# Fitting a nanobody to the helices of an Hpt domain

A helical surface poses an awkward chemical problem. Its backbone hydrogen bonds are largely satisfied internally, so a binder must work mostly with side chains, covering the oily ones without stranding their polar neighbours away from water. The site considered here, on an Hpt domain-containing protein from a Chloroflexota bacterium, mixes leucines, valines and a tyrosine with charged and hydroxyl-bearing residues.

All structures and binding effects described here were computed, and none was measured.

Target sequence: MSFTESTGTDQVMDVETALERLGSEKLLRKVAGVFRANAVKHTSDIEQAIATDDGKMLEMAAHTLGSSMAYLSADSASKAAMKLEHMGRDGVTKGRQAAYEALMVEIDRLAEALRPLL

Starting nanobody: EVQLVESGGGLVQAGGSLRLFCAASGFDLGDVWMAWLRQAPGKRREWVALIMGGGVTLYADSVKDRFTISRDNAKNTVSLQMNSLKPEDTAIYFCARLGPSGDTLWGQGTQVTVSS

Computed backbone of the complex, before any changes:
């Protein structure tokens, strides 16, 4: 029995919408591969930006990761990254660690959803 | 007002090169994902190349290592350098802006014809 998460009402990734946006299954698969290859680096950059109180680094890494997830139609994960992006841009430091942990939950869910495409 | 305009198409012999340009107006390219697609006579439109935010590029297998997509934000243009052209590359080439939350914006297309 799989518990990869459709918990709650949102899909982790809306594959039909991602296909429509990208216009090609081949492109979708390549984008998914790039995301998986780069996600460790971008999430590491976010963690480092929080640890060093580097708001610009936080904004930039979260923006790049969030944009990729938006094009994949992974709306919950993208919104979690956008929250961190806004915190970095606006200089909000309270809650960054909790927001990072929430993002990592979403990224783990997305990684499972991406397996059939990889 | 918001539009993409392709240029640089034409007739070229097999083995030759062409450079296509896509001028954006009414918006800034920034980190928006931009693509080239093509449609050969009697075929469906197919993806050719993508430039993502941060400058990451992807190519269809059929054009990899022959085509290069690039973006010039200062000129608000995307280009496609096409080398080692083959008759199979004959198509109308379209520039597109891919959006995560909006309809794809298309240019009108530019014809590339590769003669043998």
């Amino acid at each position: 029995m799989s518990f990869t998460e459709s918990t709650g009402t949102d899909q982790v990734m809306d594959v039909e919408t991602a296909l429509e946006r990208l216009g090609s299954e081949k492109l979708l698969r390549k984008v998914a591969g790039v995301f998986r290859a780069n996600a460790v680096k971008h999430t590491s950059d976010i963690e480092q930006a929080i640890a060093t109180d580097d708001g610009k680094m936080l904004e930039m890494a979260a923006h790049t990761l969030g944009s990729s997830m938006a094009y994949l139609s992974a709306d919950s994960a993208s919104k979690a990254a956008m929250k961190l992006e806004h915190m970095g841009r606006d200089g909000v430091t309270k809650g960054r660690q909790a927001a990072y942990e929430a993002l990592m939950v979403e990224i783990d869910r997305l990684a499972e959803a991406l397996r059939p495409l990889l | 007002e918001v539009q993409l305009v392709e240029s640089g198409g034409g007739l070229v012999q097999a083995g030759g090169s062409l450079r296509l340009f896509c001028a954006a107006s009414g918006f800034d390219l920034g980190d928006v994902w931009m693509a080239w697609l093509r449609q050969a006579p009697g075929k469906r439109r197919e993806w050719v190349a993508l430039i993502m935010g941060g400058g990451v590029t992807l190519y269809a297998d059929s054009v990899k290592d022959r085509f290069t997509i690039s973006r010039d934000n200062a000129k608000n243009t995307v280009s496609l350098q096409m080398n080692s052209l083959k008759p199979e590359d004959t198509a109308i080439y379209f520039c597109a802006r891919l959006g995560p939350s909006g309809d794809t914006l298309w240019g009108q297309g530019t014809q590339v014809t590769v003669s043998s």

Numbering is sequential along each chain, with no antibody scheme applied. Every change was made in the binder, and each candidate was built on and compared with the template, the best design so far.

At the start, binder Trp33 in CDR1 lay against target Leu22, Val31, Ser68 and Tyr71. From CDR2, Leu50, Met52 and Leu58 together covered target Leu27, Lys30, Val31 and Val34, while framework Asp61 formed a salt bridge with that lysine. In CDR3, Leu98 and Pro100 made backbone hydrogen bonds to target Tyr71 and Arg21, respectively.

## Candidate 1

With Val32Tyr, Trp33Phe, Gly53Asp and Gly99Ser, the nanobody was predicted to bind better. The smaller ring at 33 kept target Val31 and Tyr71 but gave up Leu22 and Ser68. Binder Leu98 now covered target Leu22, and binder Met52 reached target Val31. Asp53 supplied a carboxylate where glycine had no side chain, hydrogen bonding to target Ser67, while positions 32 and 99 stayed peripheral. No single change could be credited, and all four passed into the new template.

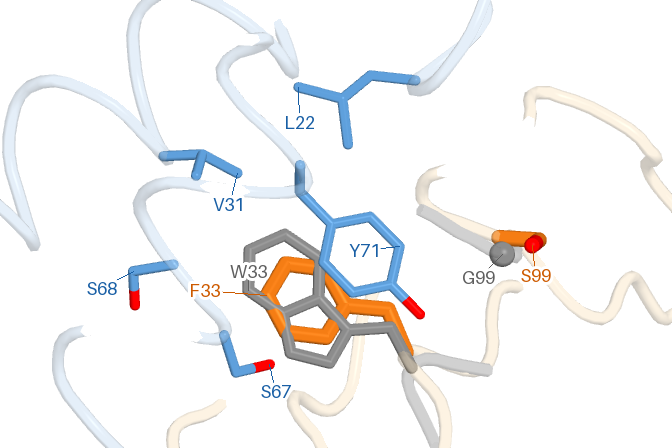
Trp33Phe and Gly99Ser near target Leu22, Val31 and Tyr71, with old side chains gray, new ones orange and target residues blue. In every panel, a dashed line is a polar contact in that particular model; the text goes by what most predictions agree on, which may be fewer bonds.

## Candidate 2

Leu50Arg, Leu58Ile, Leu98Ile and Pro100Ser were predicted to destabilize the complex greatly. No reliable binding arrangement emerged. All four original residues had packed against the target, and placing a charge at 50, beside oily target Leu27, was one plausible cost.

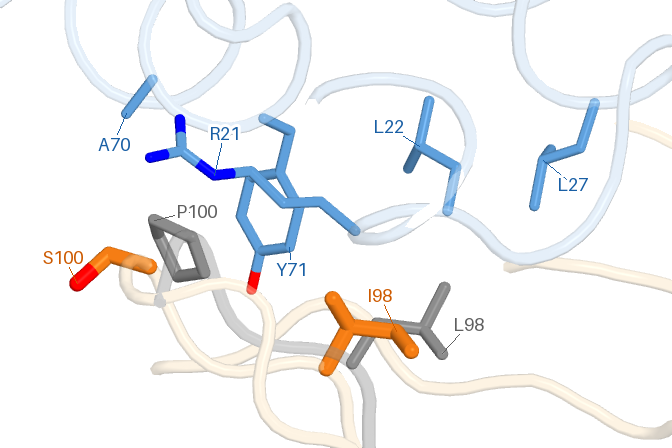
Pro100Ser and Leu98Ile laid onto the template's pose, near target Arg21, Ala70 and Tyr71.

## Candidate 3

The combination of Phe33Leu, Asp53Thr, Ser99Pro and Gly102Ala was expected to be a much weaker binder. Thr53 preserved the hydrogen bond to target Ser67, but Leu33 no longer reached target Val31. Binder Met52 also lost that valine, and Leu98 lost target Leu22, suggesting poorer coverage of the hydrophobic patch.

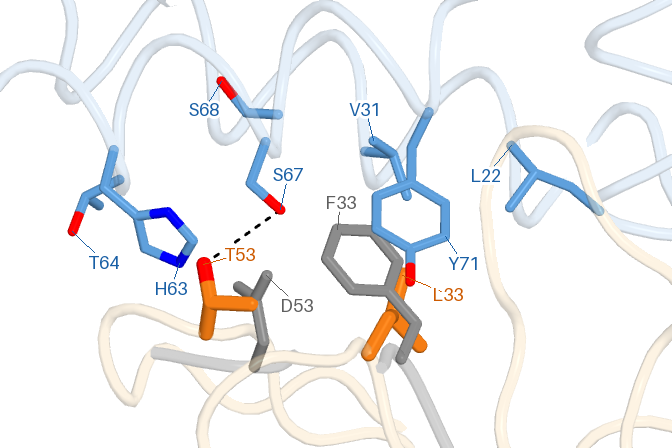
Phe33Leu and Asp53Thr near target Val31, Ser67 and Tyr71.

## Candidate 4

Phe33His, Tyr59Phe, Leu98Tyr and Pro100Val gave a design predicted to bind worse. Tyr98 spread onto target Arg21, Leu27 and Tyr71 and hydrogen bonded to the target's Leu22 backbone, while Val100 retained proline's contacts. However, the smaller, more polar His33 lost target Val31, which may have outweighed those gains.

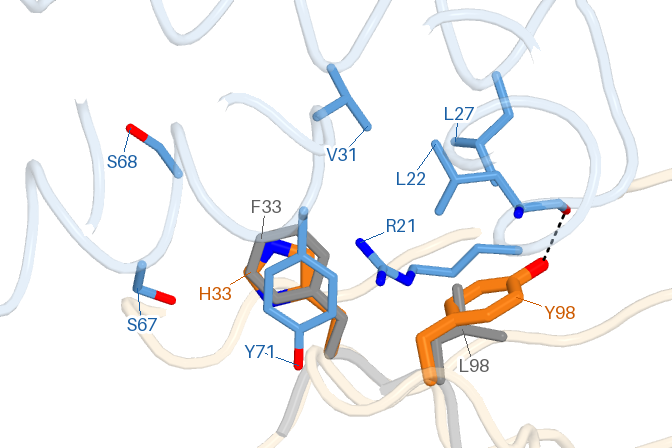
Leu98Tyr and Phe33His near target Leu22, Val31 and Tyr71.

## Candidate 5

After Tyr32Asn, Leu50Phe and Ser99Asn, predicted binding was far worse. The complex could not be modelled with confidence. Only position 50 had made substantial contact, so crowding against target Leu27 was possible, although the other changes could have disturbed their loops.

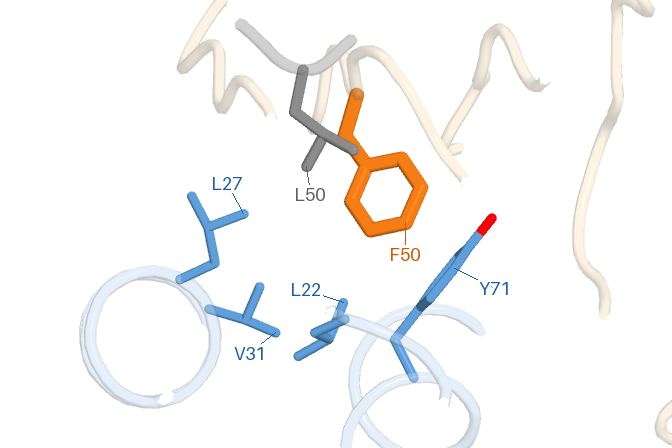
Leu50Phe near target Leu22, Leu27 and Val31.

## Candidate 6

Phe33Trp, Asp53Lys and Leu58Ser were expected to make a far weaker binder. Tryptophan regained target Ser68, but Lys53 lost the hydrogen bond to target Ser67. The short, polar Ser58 left target Val31 and Val34, and binder Asp61 lost its salt bridge. New CDR3 contacts apparently could not compensate for the depleted CDR2 side.

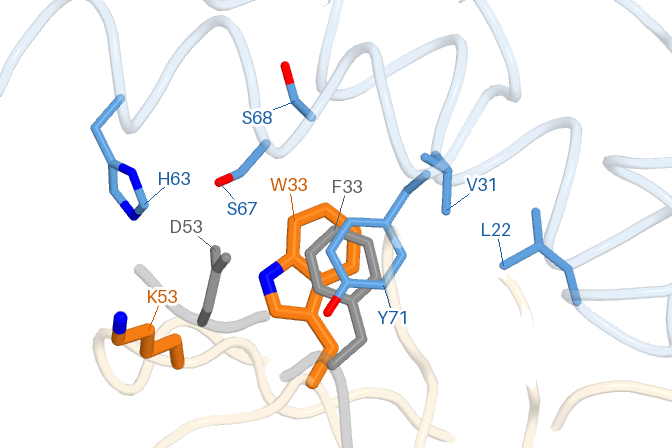
Phe33Trp and Asp53Lys near target His63, Ser67 and Ser68.

## Candidate 7

A candidate carrying Phe33Asn, Asp53Ser and Leu58Ile was predicted to bind much worse. Its placement on the target was uncertain. Exchanging the ring at 33 for a small amide probably removed packing on target Val31, though the other changes also altered contact residues.

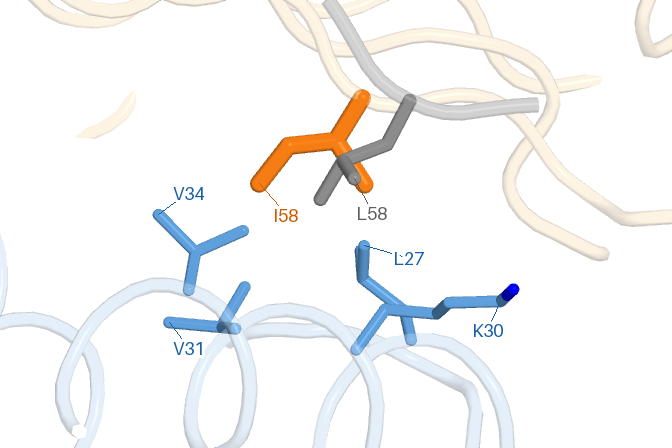
Leu58Ile near target Lys30, Val31 and Val34.

## Candidate 8

Together, Leu50Trp, Met52Tyr and Ser99Gly were predicted to destabilize the complex severely. No dependable pose was found. Two flexible CDR2 side chains had become bulky rings, which may not have fitted against target Leu27, Val31 and Val34.

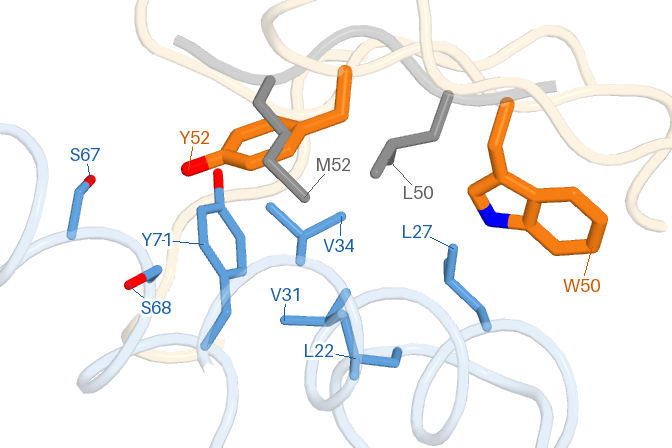
Met52Tyr and Leu50Trp near target Leu27, Val31 and Val34.

## Candidate 9

Tyr32Arg, Phe33Met, Ser99Arg and Ser101Gly produced what was expected to be a much weaker binder. The nanobody shifted, and neither arginine found a steady partner. Met33 still touched target Tyr71 but lost both the backbone hydrogen bond to it and the contact with target Val31. Binder Asp53 also let go of target Ser67, and new polar contacts with target Lys26 and Lys30 seemed a poor exchange.

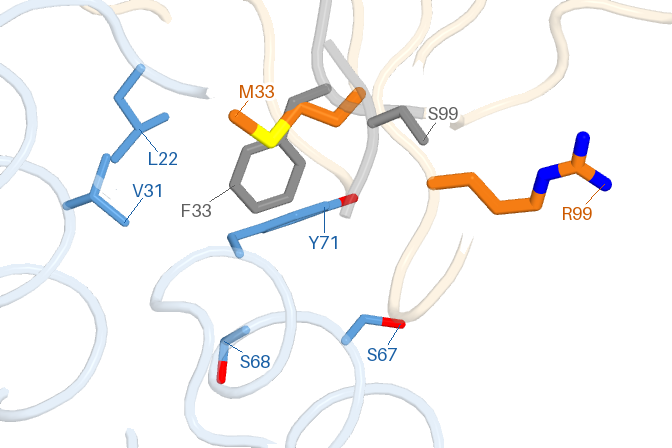
Phe33Met and Ser99Arg near target Val31, Ser67 and Tyr71.

## Candidate 10

With Phe33Ile, Leu98Gln, Pro100Val and Ser101Thr, the design was predicted to bind far worse. It had no well-defined position on the target. Three residues surrounding target Tyr71 had changed at once, and losing the ring at 33 while making 98 polar plausibly undermined that region.

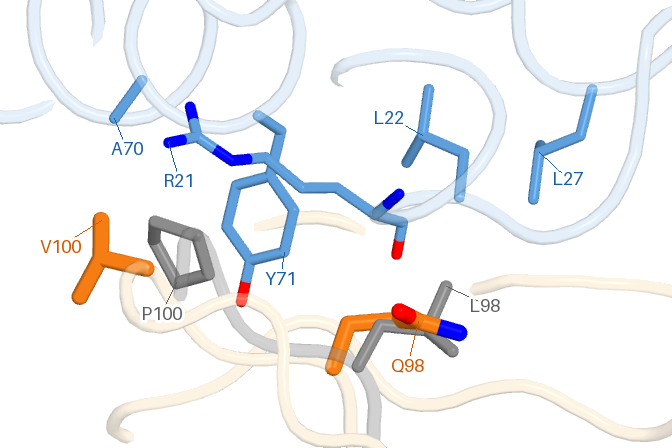
Pro100Val and Leu98Gln laid onto the template's pose, near target Arg21, Leu22 and Tyr71.

## Candidate 11

Asp28Thr, Gly54Ser and Ser101Thr were predicted to stabilize the complex. Neither threonine made steady contact, and Ser54 only grazed target Thr64, so direct contacts hardly explained the gain. Elsewhere, binder Leu98 now packed against target Tyr71, perhaps through a small adjustment of the loops.

All three changes were carried forward. In this template, binder Phe33 also touched target Leu22, and Asp53 hydrogen bonded to target His63 as well as Ser67.

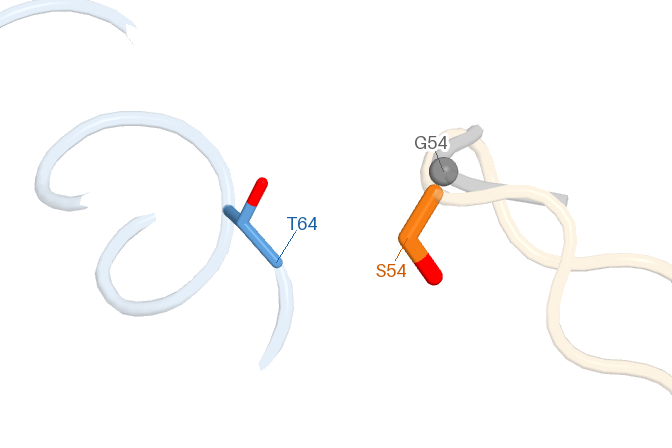
Gly54Ser beside target Thr64.

## Candidate 12

Introducing Tyr32Phe, Leu50Tyr, Asp53Glu and Leu58Met left the design predicted to bind much worse. Tyr50 added a hydrogen bond to the target's Leu22 backbone, but Glu53 lost target His63. Met58 moved from target Val31 and Val34 toward Lys26 and Leu27, and binder Asp61 lost its salt bridge. Even chemically similar replacements may have spoiled the fit along this helix.

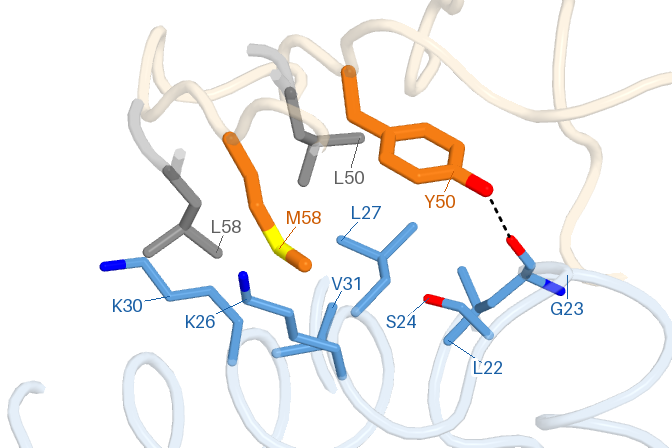
Leu58Met and Leu50Tyr near target Lys26, Leu27, Lys30 and Val31.

## Candidate 13

The variant with Leu50Pro, Leu98Met and Gly102Ser was expected to be a weaker binder. Pro50 still touched target Leu27, while Met98 traded packing on target Tyr71 for Leu27. Binder Trp47 moved from target Leu27 and Lys30 to Gly23, and binder Leu58 lost target Val31. Hydrophobic character was preserved, so altered shape was a likelier cause.

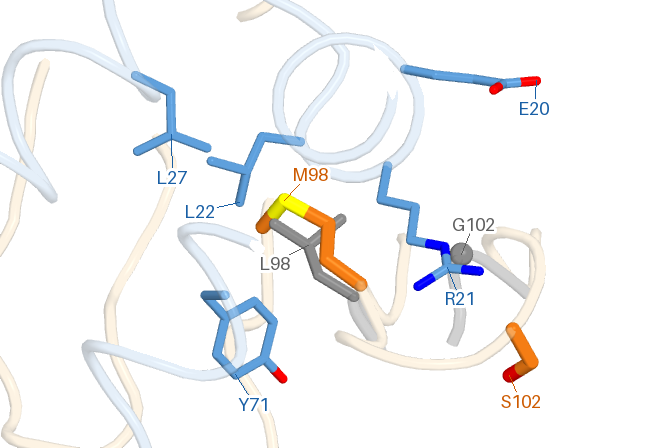
Leu98Met and Gly102Ser near target Arg21, Leu27 and Tyr71.

## Candidate 14

Phe33Ser, Asp53Ser, Leu58Ile and Gly102Asn were predicted to destabilize the complex sharply. Ser33 kept the backbone hydrogen bond to target Tyr71, which needs no particular side chain, but lost target Leu22 and Val31. Ser53 made no steady contact, and Ile58 also lost target Val31. Both polar anchoring and hydrophobic coverage appeared to suffer.

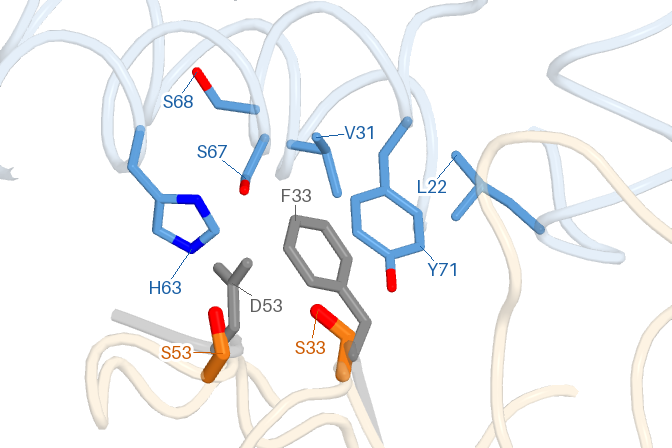
Phe33Ser and Asp53Ser near target Val31, His63, Ser67 and Tyr71.

## Candidate 15

Ser54Gly, Ser99Thr and Pro100Leu yielded a nanobody predicted to bind far worse. Leu100 kept proline's contacts and added packing on target Arg21. Yet the unchanged binder Phe33 lost target Leu22, Val31 and its backbone bond to Tyr71. Removing proline's constraint on CDR3 may have displaced the neighbouring loop, though this was not isolated.

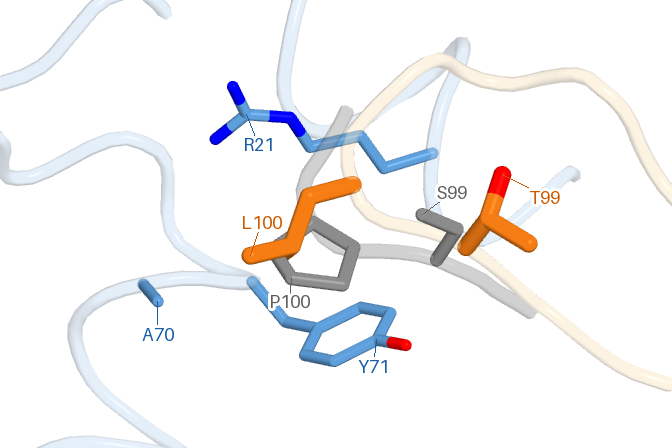
Pro100Leu and Ser99Thr near target Arg21, Ala70 and Tyr71.

## Candidate 16

For Phe33Ile, Pro100His and Gly102Ser, the expectation was a much weaker binder. His100 added packing on target Arg21, but Ile33 touched only target Tyr71. Binder Met52 and Leu58 also withdrew from target Val31, again suggesting that gains at the edge could not replace central packing.

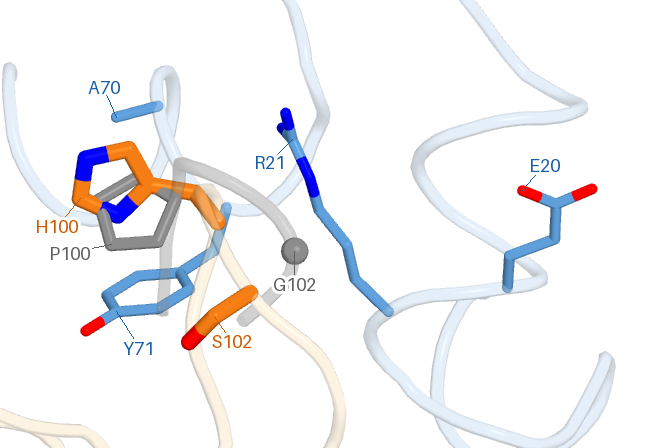
Pro100His and Gly102Ser near target Arg21, Ala70 and Tyr71.

## Candidate 17

The set Leu58Gly, Tyr59Leu, Leu98Phe and Gly102Arg was predicted to bind worse. Without a side chain, position 58 lost target Val31 and Val34, and binder Asp61 no longer paired with target Lys30. Phe98 kept leucine's contacts and added target Leu27, possibly softening the loss.

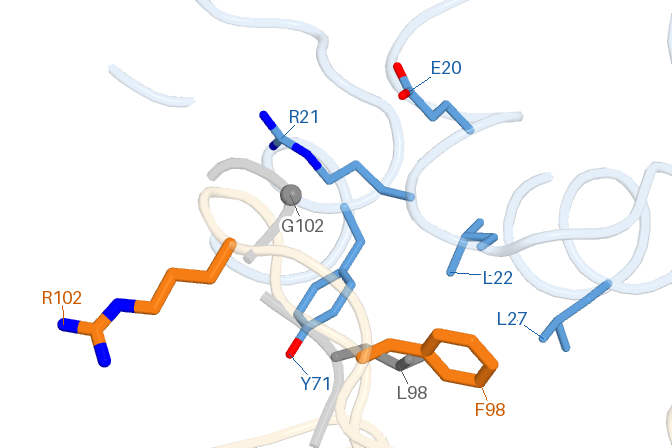
Leu98Phe and Gly102Arg near target Leu22, Leu27 and Tyr71.

## Candidate 18

Leu29Val, Thr57Ala, Leu98Asp and Thr104Asn were predicted to destabilize the complex greatly. Modelling gave no trustworthy arrangement. Only position 98 had made steady contact, and a carboxylate between target Leu22 and Tyr71 would probably be costly to remove from water.

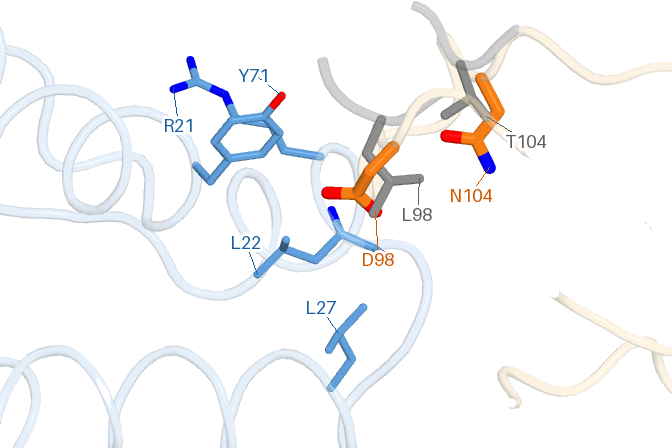
Leu98Asp and Thr104Asn laid onto the template's pose, near target Arg21, Leu22 and Tyr71.

## Candidate 19

With Asp53Arg, Leu98Arg and Gly102Met, the nanobody was expected to be a far weaker binder. Its binding mode remained unresolved. Arginine replaced both the acceptor facing target His63 and Ser67 and the leucine covering target Leu22, and either mismatch could have contributed.

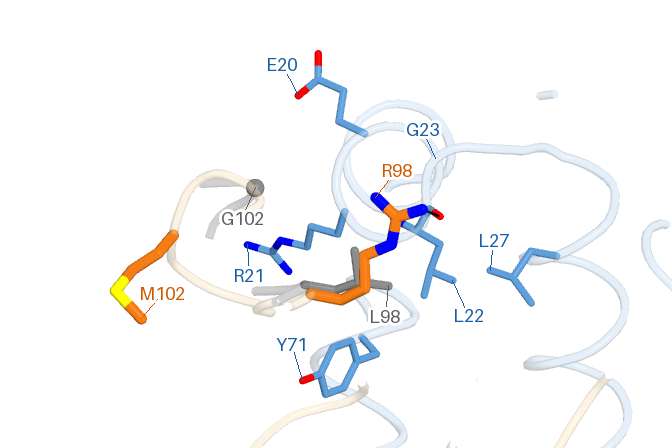
Leu98Arg and Gly102Met near target Arg21, Leu22 and Tyr71.

## What the target wants

The best design was candidate 11, which had a confidently modelled interface and was predicted to bind far better than the starting nanobody. It carried Asp28Thr, Val32Tyr, Trp33Phe, Gly53Asp, Gly54Ser, Gly99Ser and Ser101Thr.

Final sequence: EVQLVESGGGLVQAGGSLRLFCAASGFTLGDYFMAWLRQAPGKRREWVALIMDSGVTLYADSVKDRFTISRDNAKNTVSLQMNSLKPEDTAIYFCARLSPTGDTLWGQGTQVTVSS

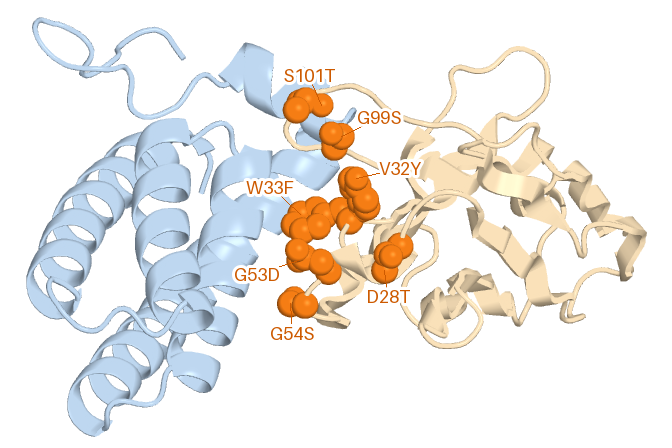
The final complex, with the target pale blue, the binder pale orange and side chains that differ from the start as orange spheres.

Because changes always came in groups, preferences at single positions remained inferences. The predictions favored continuous hydrophobic coverage, centred on binder Phe33 against target Leu22, Val31 and Tyr71. Of the residues tried there, only phenylalanine and tryptophan were seen to reach that valine. Binder Trp47 and the aliphatic Leu50, Met52, Val56 and Leu58 extended the coverage across target Leu27, Lys30, Val31 and Val34. In CDR3, the favored pair was Leu98, against target Leu22 and Tyr71, and Pro100, against target Ala70 and Tyr71.

The favored polar contacts were short carboxylates, with binder Asp53 facing target His63 and Ser67 and binder Asp61 facing target Lys30, along with backbone hydrogen bonds to target Tyr71 and Arg21. The predictions disfavored designs with smaller or polar residues at 33, aromatic rings or arginine at 50, a truncated side chain at 58, or charge at 98, as well as those that gained peripheral contacts while losing their hold on target Val31.